# Fitting a nanobody to an ArsR-family regulator

A helical valine offers its hydrophobic side chain amid the polar residues of this site on an ArsR-family transcriptional regulator from Methanosarcina. Structures and outcomes alike come from comparing computer-predicted interfaces, not from measurement.

Target: MKKYIFTAFAVGMMRSNLITILLSSEKRTNLLILLKEKPRTIEEINNELDTNSVAILPQLKKLKENGLVIQEKKIYKLSLLGKIIVRKMDSLVKAFRRLENDCK

Starting nanobody: QVQLVESGGGLVQAGGSLRLSCVVSGSTFSSYDMGWYRQAPGKQRELVAAISTRGSTDYVDSVKGRFTISKDNAKKTVYLQMNSLKPEDTADYFCNLVLTSGDIYEVWGQGTQVTVSS

Folding the sequences together gives this model.
């Protein structure tokens, strides 16, 4: 599991600890998953995640700066790298949920 | 032209309280989502609290139950009431707003320092 995330780093524009930074925020994770479904405006993001522009705009900027999200006017969407990362993240999250269920 | 003026920072002992104020000058106040971010030396800026135009609030987990964000539309001011302060709350605190009625527009304040001594 972790090897595949580091392989994505080797293909992408990322330093060794960047995946940890991106995955350490529940807001960033939820945002990436939401944008996998379709491109959205910030208003649509705020409605879907029950959040606000102050909380979400810096997360969008951080994802843009790291090459995971593209902004075209008011529309935010995943880049090609962003789509790859989200697919790998989803697999990782599912694996962790199985481990947590074993402890109940 | 929108400007933000923070005040209320300072030095306080652990367990103490401070209230930060952020006054918005210029145009329409009620159209803004507003909030507070903080940045400790050598760390990345992090959200502390945000309040939407509709009044809903969001907090980082480490301050829930201790900090309260509120706003006064008549005074064009957003507040951060900080209670039960801890040394790890020491940081530069920045007021922020986002205007969404047209193109996305954001403004940051210059910051106010909060130092919590043990």
């Amino acid at each position: 599991m972790k090897k595949y995330i580091f392989t994505a780093f080797a293909v992408g524009m990322m330093r060794s600890n960047l995946i940890t930074i991106l995955l350490s925020s529940e807001k960033r994770t939820n945002l990436l998953i939401l944008l996998k479904e379709k491109p959205r405006t910030i208003e649509e993001i705020n409605n879907e995640l029950d959040t606000n522009s102050v909380a979400i705009l810096p997360q969008l900027k951080k994802l843009k700066e790291n090459g995971l999200v593209i902004q075209e006017k008011k529309i935010y969407k995943l880049s090609l790298l962003g789509k790859i990362i989200v697919r790998k993240m989803d697999s990782l999250v599912k694996a962790f949920r199985r481990l947590e269920n074993d402890c109940k | 032209q929108v400007q933000l003026v923070e005040s209320g920072g300072g030095l306080v002992q652990a367990g103490g309280s401070l209230r930060l104020s952020c006054v918005v000058s210029g145009s329409t106040f009620s159209s803004y989502d507003m909030g507070w971010y903080r940045q400790a030396p050598g760390k990345q800026r992090e959200l502390v609290a945000a309040i939407s135009t509709r009044g809903s609030t969001d907090y980082v987990d480490s301050v829930k139950g201790r900090f309260t964000i509120s706003k006064d539309n008549a005074k064009k001011t957003v507040y951060l009431q900080m209670n039960s302060l801890k040394p790890e709350d020491t940081a530069d605190y920045f007021c922020n707003l986002v205007l969404t009625s047209g193109d996305i527009y954001e403004v940051w304040g210059q910051g106010t320092q909060v130092t919590v001594s043990s």

Numbering is sequential, without an antibody scheme. That valine, target Val54, meets binder Tyr37, Ala50, Asn96 and Val98. Substitutions are always in the binder, and each mutant is built on the baseline, the best design so far.

## p.Ser52Gln

Ser52 in CDR2 only grazes target Asn52. As a result of p.Ser52Gln, predicted affinity is lost, and the baseline stays. No reliable pose emerges to explain why.

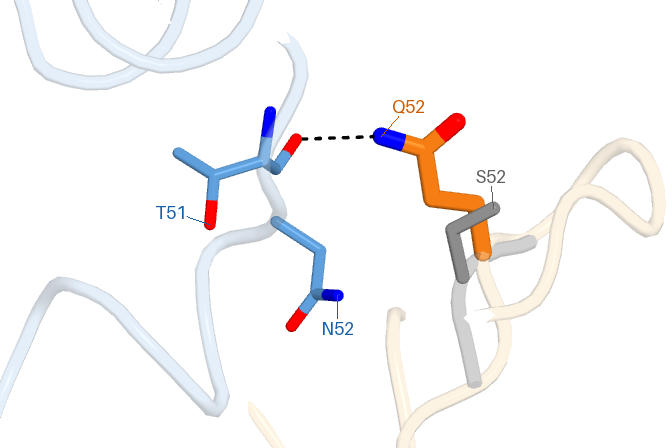
p.Ser52Gln beside target Thr51 and Asn52, with the old side chain gray, the new orange and target residues blue. Dashes in these pictures mark polar contacts in a single prediction; the description keeps to bonds found in a majority of the models.

## p.Ser52Val, p.Asp58Pro and p.Ile104Leu

Besides Ser52, this mutant replaces CDR2 Asp58, salt-bridged to target Lys27, and CDR3 Ile104, which rests against target Ile42, Leu57 and Tyr76. Predicted affinity goes sharply down. The pose is uncertain; proline cannot keep the salt bridge, but any of the substitutions could contribute.

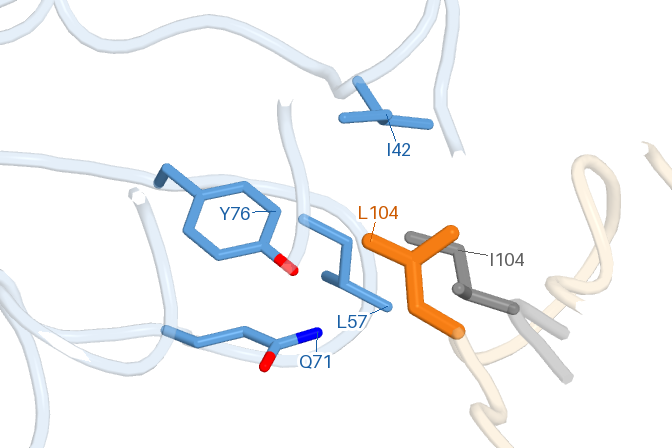
p.Ile104Leu among target Ile42, Leu57, Gln71 and Tyr76.

## p.Ala50Val and p.Val98Pro

CDR2 Ala50 touches target Val54, while CDR3 Val98 covers target Ser53, Val54 and Leu57. One would expect this mutant to bind about as tightly as the baseline, which stays. The binder relocates, however, putting Val50 against target Leu80 and Ile84, and Pro98 against that isoleucine. The tie therefore says little about the original site.

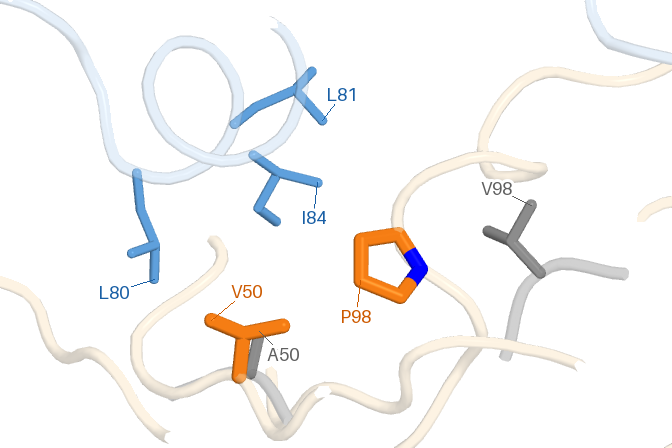
p.Val98Pro and p.Ala50Val near target Leu80, Leu81 and Ile84, with the old binder overlaid on the new pose.

## p.Ile51Pro and p.Asp103Glu

CDR2 Ile51 has no steady contact, and CDR3 Asp103 brushes target Lys74. The computed outcome is positive for binding, and both substitutions enter the baseline.

The backbones of Pro51 and Met34 now hydrogen-bond to target Asn52, and Ser52 engages target Asp50, although contacts with target Pro58 and Lys62 lapse and Ala50 leaves target Val54. Glu103 has no steady partner. Proline may shape CDR2 favorably, but its effect is not isolated.

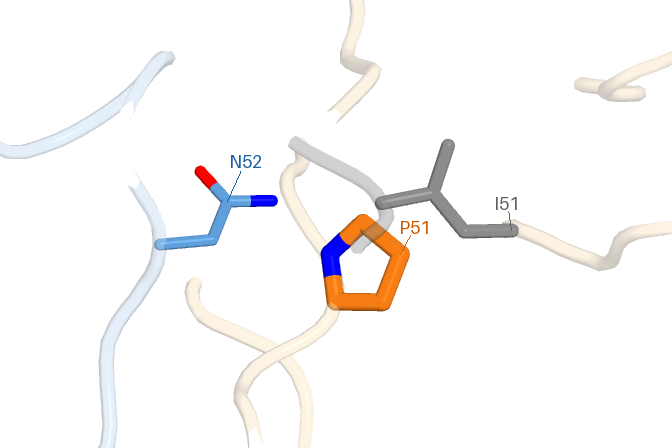
p.Ile51Pro beside target Asn52.

## p.Val98Pro

Val98, still against target Ser53, Val54 and Leu57, now changes alone. The predicted verdict is strongly detrimental, with no dependable pose. Proline probably disturbs both this packing and the backbone supporting it.

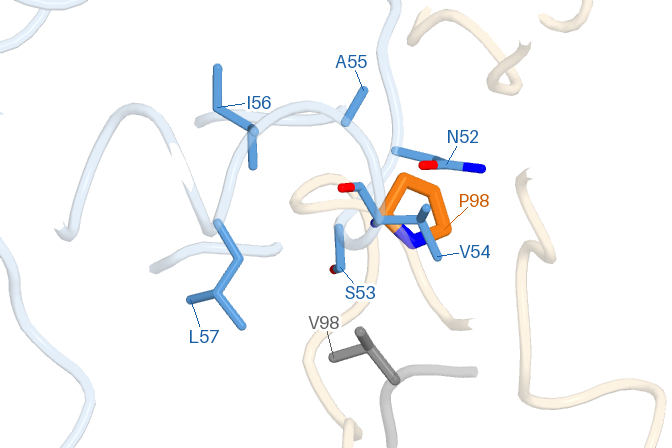
p.Val98Pro overlaid on the earlier pose, beside target Asn52 through Leu57.

## p.Arg54Phe and p.Ser101Phe

CDR2 Arg54 salt-bridges target Asp50 and hydrogen-bonds to the target's Asn47 backbone; CDR3 Ser101 skims target Glu43 and Lys74. With both replaced, modelled affinity is lost. In a different pose, Phe54 lacks a steady contact and Phe101 meets target Phe9 and Leu92. Losing arginine's polar interactions may undermine the original arrangement.

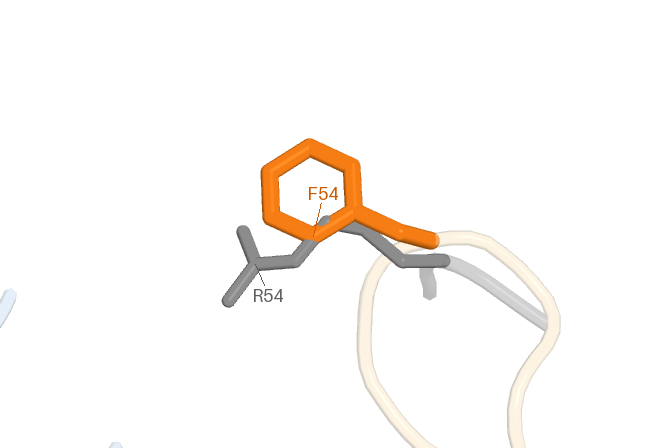
p.Arg54Phe with the old binder overlaid on the new pose and no target residue close enough to draw.

## p.Ser56Val and p.Thr100Ser

CDR2 Ser56 hydrogen-bonds to target Asp50. CDR3 Thr100 touches target Ile42 and hydrogen-bonds to target Glu43 and, through its backbone, Lys74. Predicted affinity is essentially flat, so the baseline stays. Val56 merely grazes the aspartate and Ser100 keeps only the backbone bond, suggesting that those side-chain hydrogen bonds are dispensable.

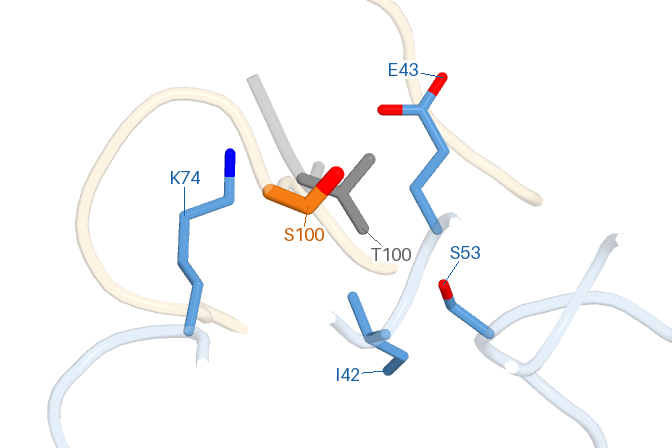
p.Thr100Ser among target Ile42, Glu43, Ser53 and Lys74.

## p.Asp33Ile and p.Asp58Ile

CDR1 Asp33 lies against target Asn52 and hydrogen-bonds to the side chain and backbone of target Ser53; Asp58 pairs with target Lys27. One would expect far weaker binding from this mutant. No pose is trustworthy, plausibly because isoleucine can do neither aspartate's polar job.

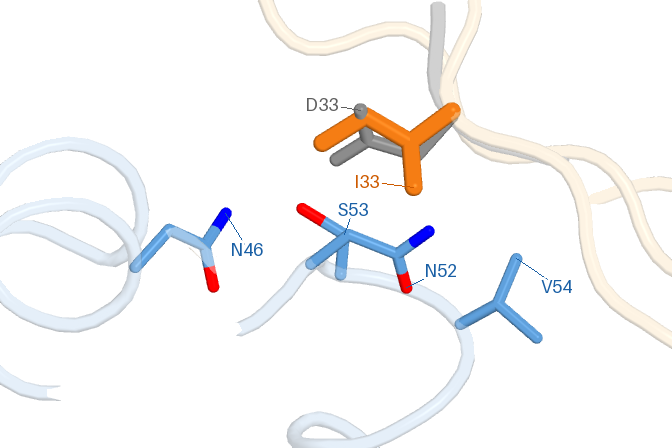
p.Asp33Ile overlaid on the earlier pose, near target Asn46, Asn52, Ser53 and Val54.

## p.Met34Ser, p.Val98Phe and p.Thr100Leu

CDR1 Met34 bonds through its backbone to target Asn52, Val98 covers the patch around target Val54, and Thr100 contacts target Ile42, Glu43 and Lys74. Computed against the baseline, the outcome is negative for binding.

Ser34 and Phe98 preserve the old contacts, but Leu100 scarcely reaches the target, and Ile104 leaves target Leu57 and Tyr76. The added bulk may displace CDR3.

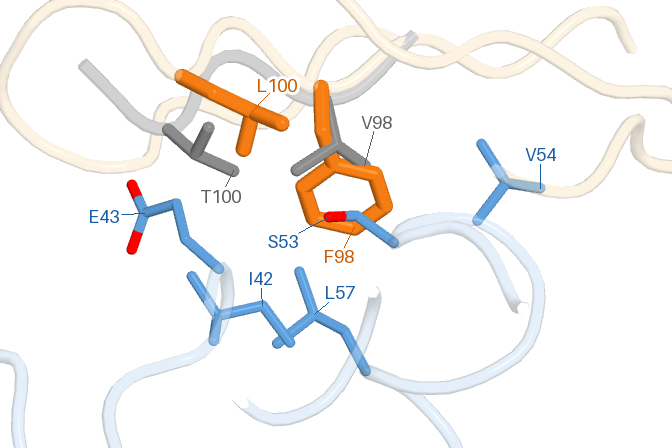
p.Val98Phe and p.Thr100Leu near target Ile42, Glu43, Ser53, Val54 and Leu57.

## p.Gly102Glu

Gly102 in CDR3 lightly touches target Lys74. The predicted verdict is beneficial, and Glu102 joins the baseline.

Glutamate itself only brushes target Lys73 and Lys74, but its neighbors engage: Glu103 leans on the former, while Ile104 and the Ser101 backbone meet the latter. Charge attraction or a less flexible loop could account for this.

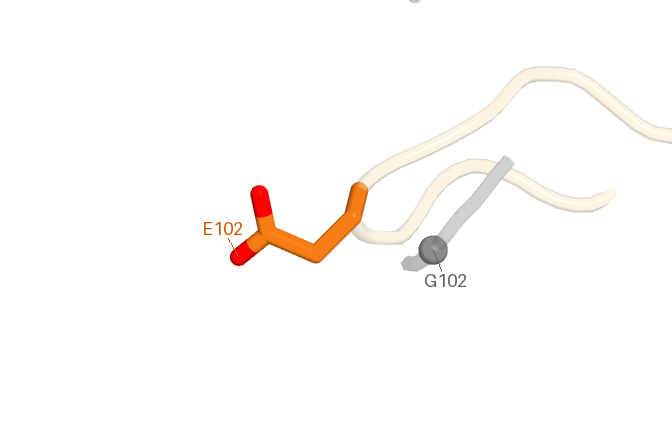
p.Gly102Glu, with no target residue near enough to show.

## p.Glu102Ile and p.Glu103Asp

Glu102 skirts those lysines, and Glu103 rests on target Lys73. As a result of these substitutions, predicted affinity is neither gained nor lost, and the baseline stays. Asp103 keeps its contact, Ile102 grazes target Lys74, and the Thr100 backbone bonds to that lysine. Negative charge at 102 thus seems optional.

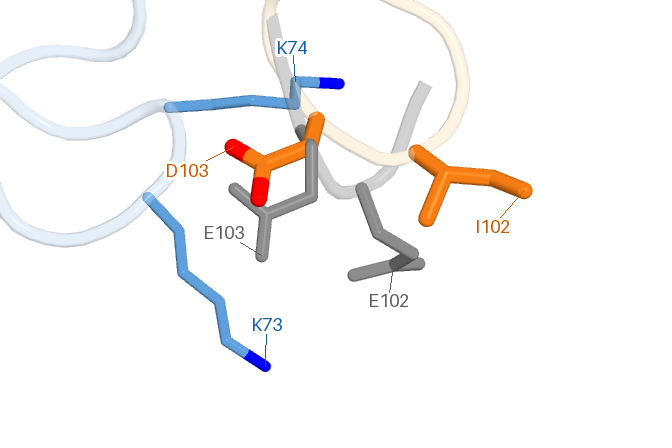
p.Glu103Asp and p.Glu102Ile beside target Lys73 and Lys74.

## p.Asn96Glu and p.Thr100Ile

In CDR3, Asn96 touches target Val54, and Thr100 now rests on target Glu43. Predicted affinity goes up, and both substitutions are carried forward.

Glu96 keeps the valine contact, while Ile100 spans target Ile42 and Glu43. Hydrogen bonds also form from Asp33 to target Asn46 and from Ser56 to target Asp50. Isoleucine retains threonine's beta branching, which leucine lacks, and adds hydrophobic surface. That may help, though Glu96 could share the credit.

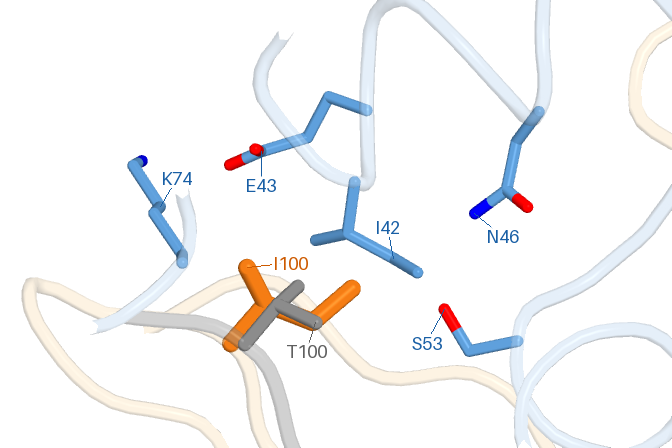
p.Thr100Ile among target Ile42, Glu43, Asn46, Ser53 and Lys74.

## p.Thr28Asp, p.Ser52Leu and p.Leu99Ile

CDR1 Thr28 and CDR3 Leu99 lack steady contacts; Ser52 lies against target Asp50 and Thr51, hydrogen-bonding to the aspartate. One would expect much the same binding, and the baseline stays. Leu52 keeps the packing, but binder positions 52 and 56 lose their hydrogen bonds, and Asp28 and Ile99 find no steady partner. Leucine's larger surface may compensate.

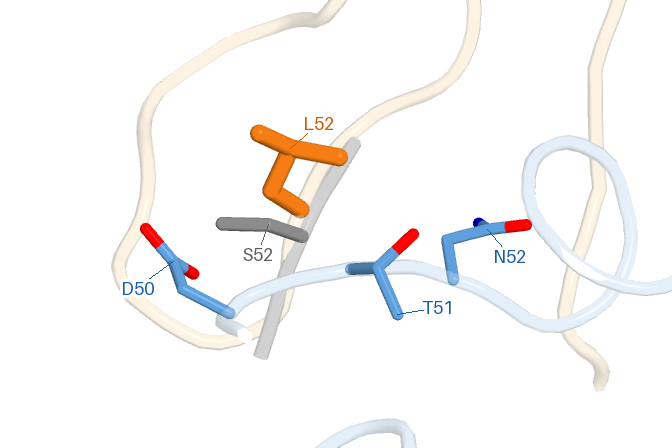
p.Ser52Leu beside target Asp50, Thr51 and Asn52.

## p.Ser52Leu, p.Asp58Glu and p.Leu99Ile

The same substitutions at 52 and 99 now accompany a change at Asp58, the partner of target Lys27. The computed outcome is positive for binding, making this the baseline.

Glu58 keeps the salt bridge and Leu52 the packing. Thr53 gains hydrogen bonds to target Asn46 and Asp50, although that aspartate loses its Arg54 salt bridge and Ser56 bond. Glutamate's longer reach may let CDR2 settle better, but the previous mutant also carries p.Thr28Asp, so the comparison is imperfect.

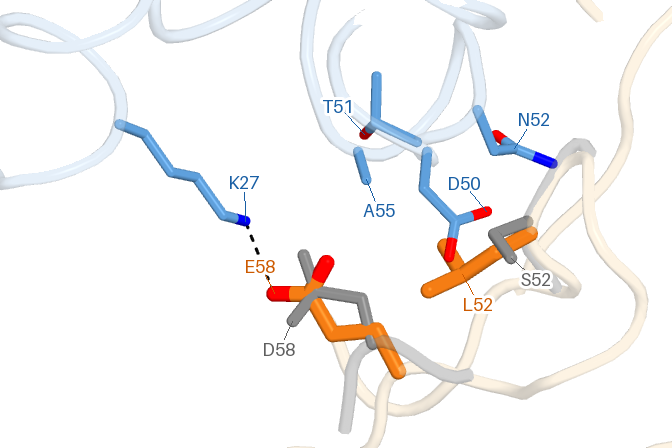
p.Ser52Leu and p.Asp58Glu near target Lys27, Asp50, Thr51, Asn52 and Ala55.

## p.Thr53Asn and p.Glu96Leu

CDR2 Thr53 hydrogen-bonds to target Asn46, Asp50 and Thr51, and Glu96 touches target Val54. The modelled verdict is strongly detrimental.

Leu96 still meets the valine, and Asn53 retains all those partners but the aspartate. Some contacts return elsewhere, yet Asp33 loses target Asn46, and Met34 and Ala50 lose target Asn52. Disturbing this polar network may outweigh the gains.

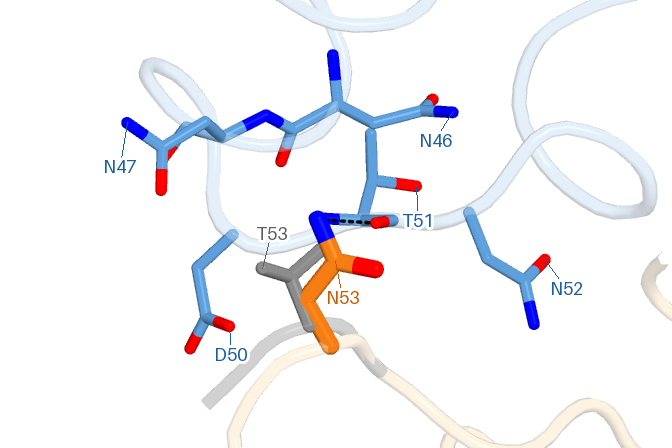
p.Thr53Asn among target Asn46, Asn47, Asp50, Thr51 and Asn52.

## p.Val98Gly and p.Ile100Val

Val98 covers target Ser53, Val54 and Leu57, and Ile100 covers target Ile42 and Glu43. With both trimmed, much predicted affinity is lost. No convincing pose remains; glycine probably leaves a cavity and loosens CDR3, though the two effects cannot be separated.

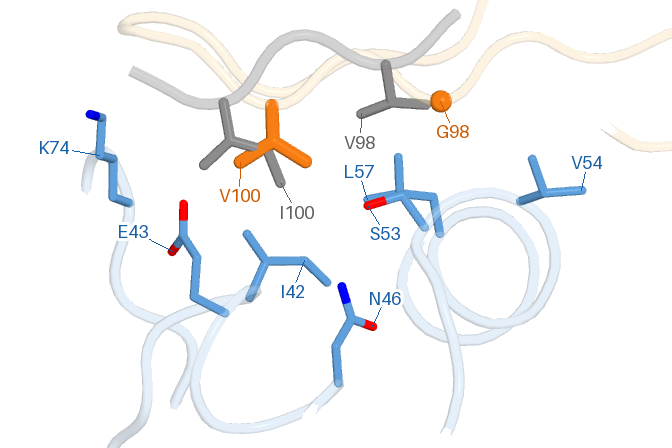
p.Ile100Val and p.Val98Gly near target Ile42, Glu43, Ser53, Val54 and Leu57.

## p.Gly35Thr, p.Pro51Arg and p.Glu102Ala

CDR1 Gly35 grazes target Val54, while the Pro51 and Glu102 backbones now bond to target Asn52 and Lys74, respectively. Predicted affinity drops steeply. Without a reliable pose, crowding at 35 or a reshaped CDR2 remains conjecture.

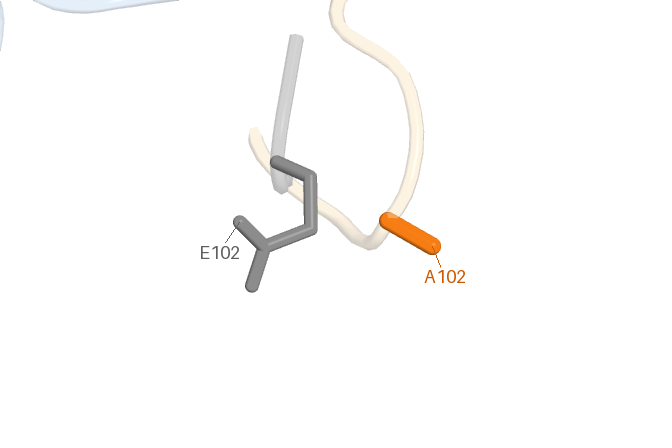
p.Glu102Ala overlaid on the earlier pose, with no target residue close enough to draw.

## The resulting design

The best design carries p.Ile51Pro, p.Ser52Leu, p.Asp58Glu, p.Asn96Glu, p.Leu99Ile, p.Thr100Ile, p.Gly102Glu and p.Asp103Glu. It is predicted to bind far better than the start, with a confidently modelled interface.

Final nanobody: QVQLVESGGGLVQAGGSLRLSCVVSGSTFSSYDMGWYRQAPGKQRELVAAPLTRGSTEYVDSVKGRFTISKDNAKKTVYLQMNSLKPEDTADYFCELVIISEEIYEVWGQGTQVTVSS

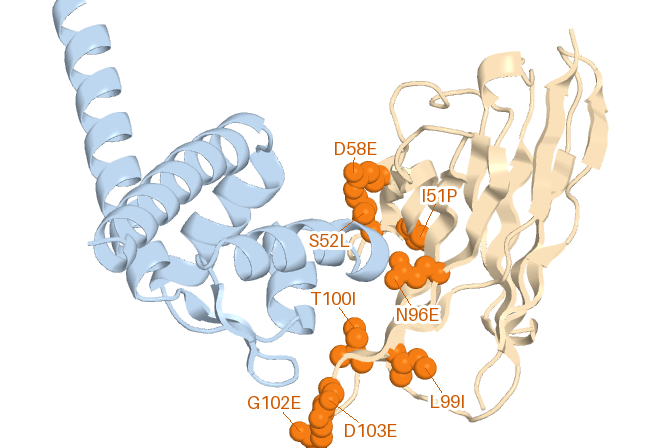
The final complex, with the target pale blue, the binder pale orange and altered side chains as orange spheres.

## What this target wants

The predictions favor compact hydrophobic packing over target Val54, Leu57 and Ile42, supplied by binder Val98, Ile100 and Ile104, with framework Tyr37 and Leu47 alongside. The target's stretch from Asn46 to Ser53 suits hydrogen-bonding partners: binder Asp33, Thr53, Arg54 and the backbones of Met34 and Pro51.

They also favor acids facing the lysines, with binder Glu58 at target Lys27, Glu106 at target Lys61 and either acid at 103 beside target Lys73. At binder position 102, replacing glycine seems to matter more than charge.

They disfavor glutamine at binder position 52 and, in this pose, proline at 98. Less certainly, because the substitutions come in groups, they argue against glycine or phenylalanine at 98 and against hydrophobic replacements at 33, 54, 58 and 96.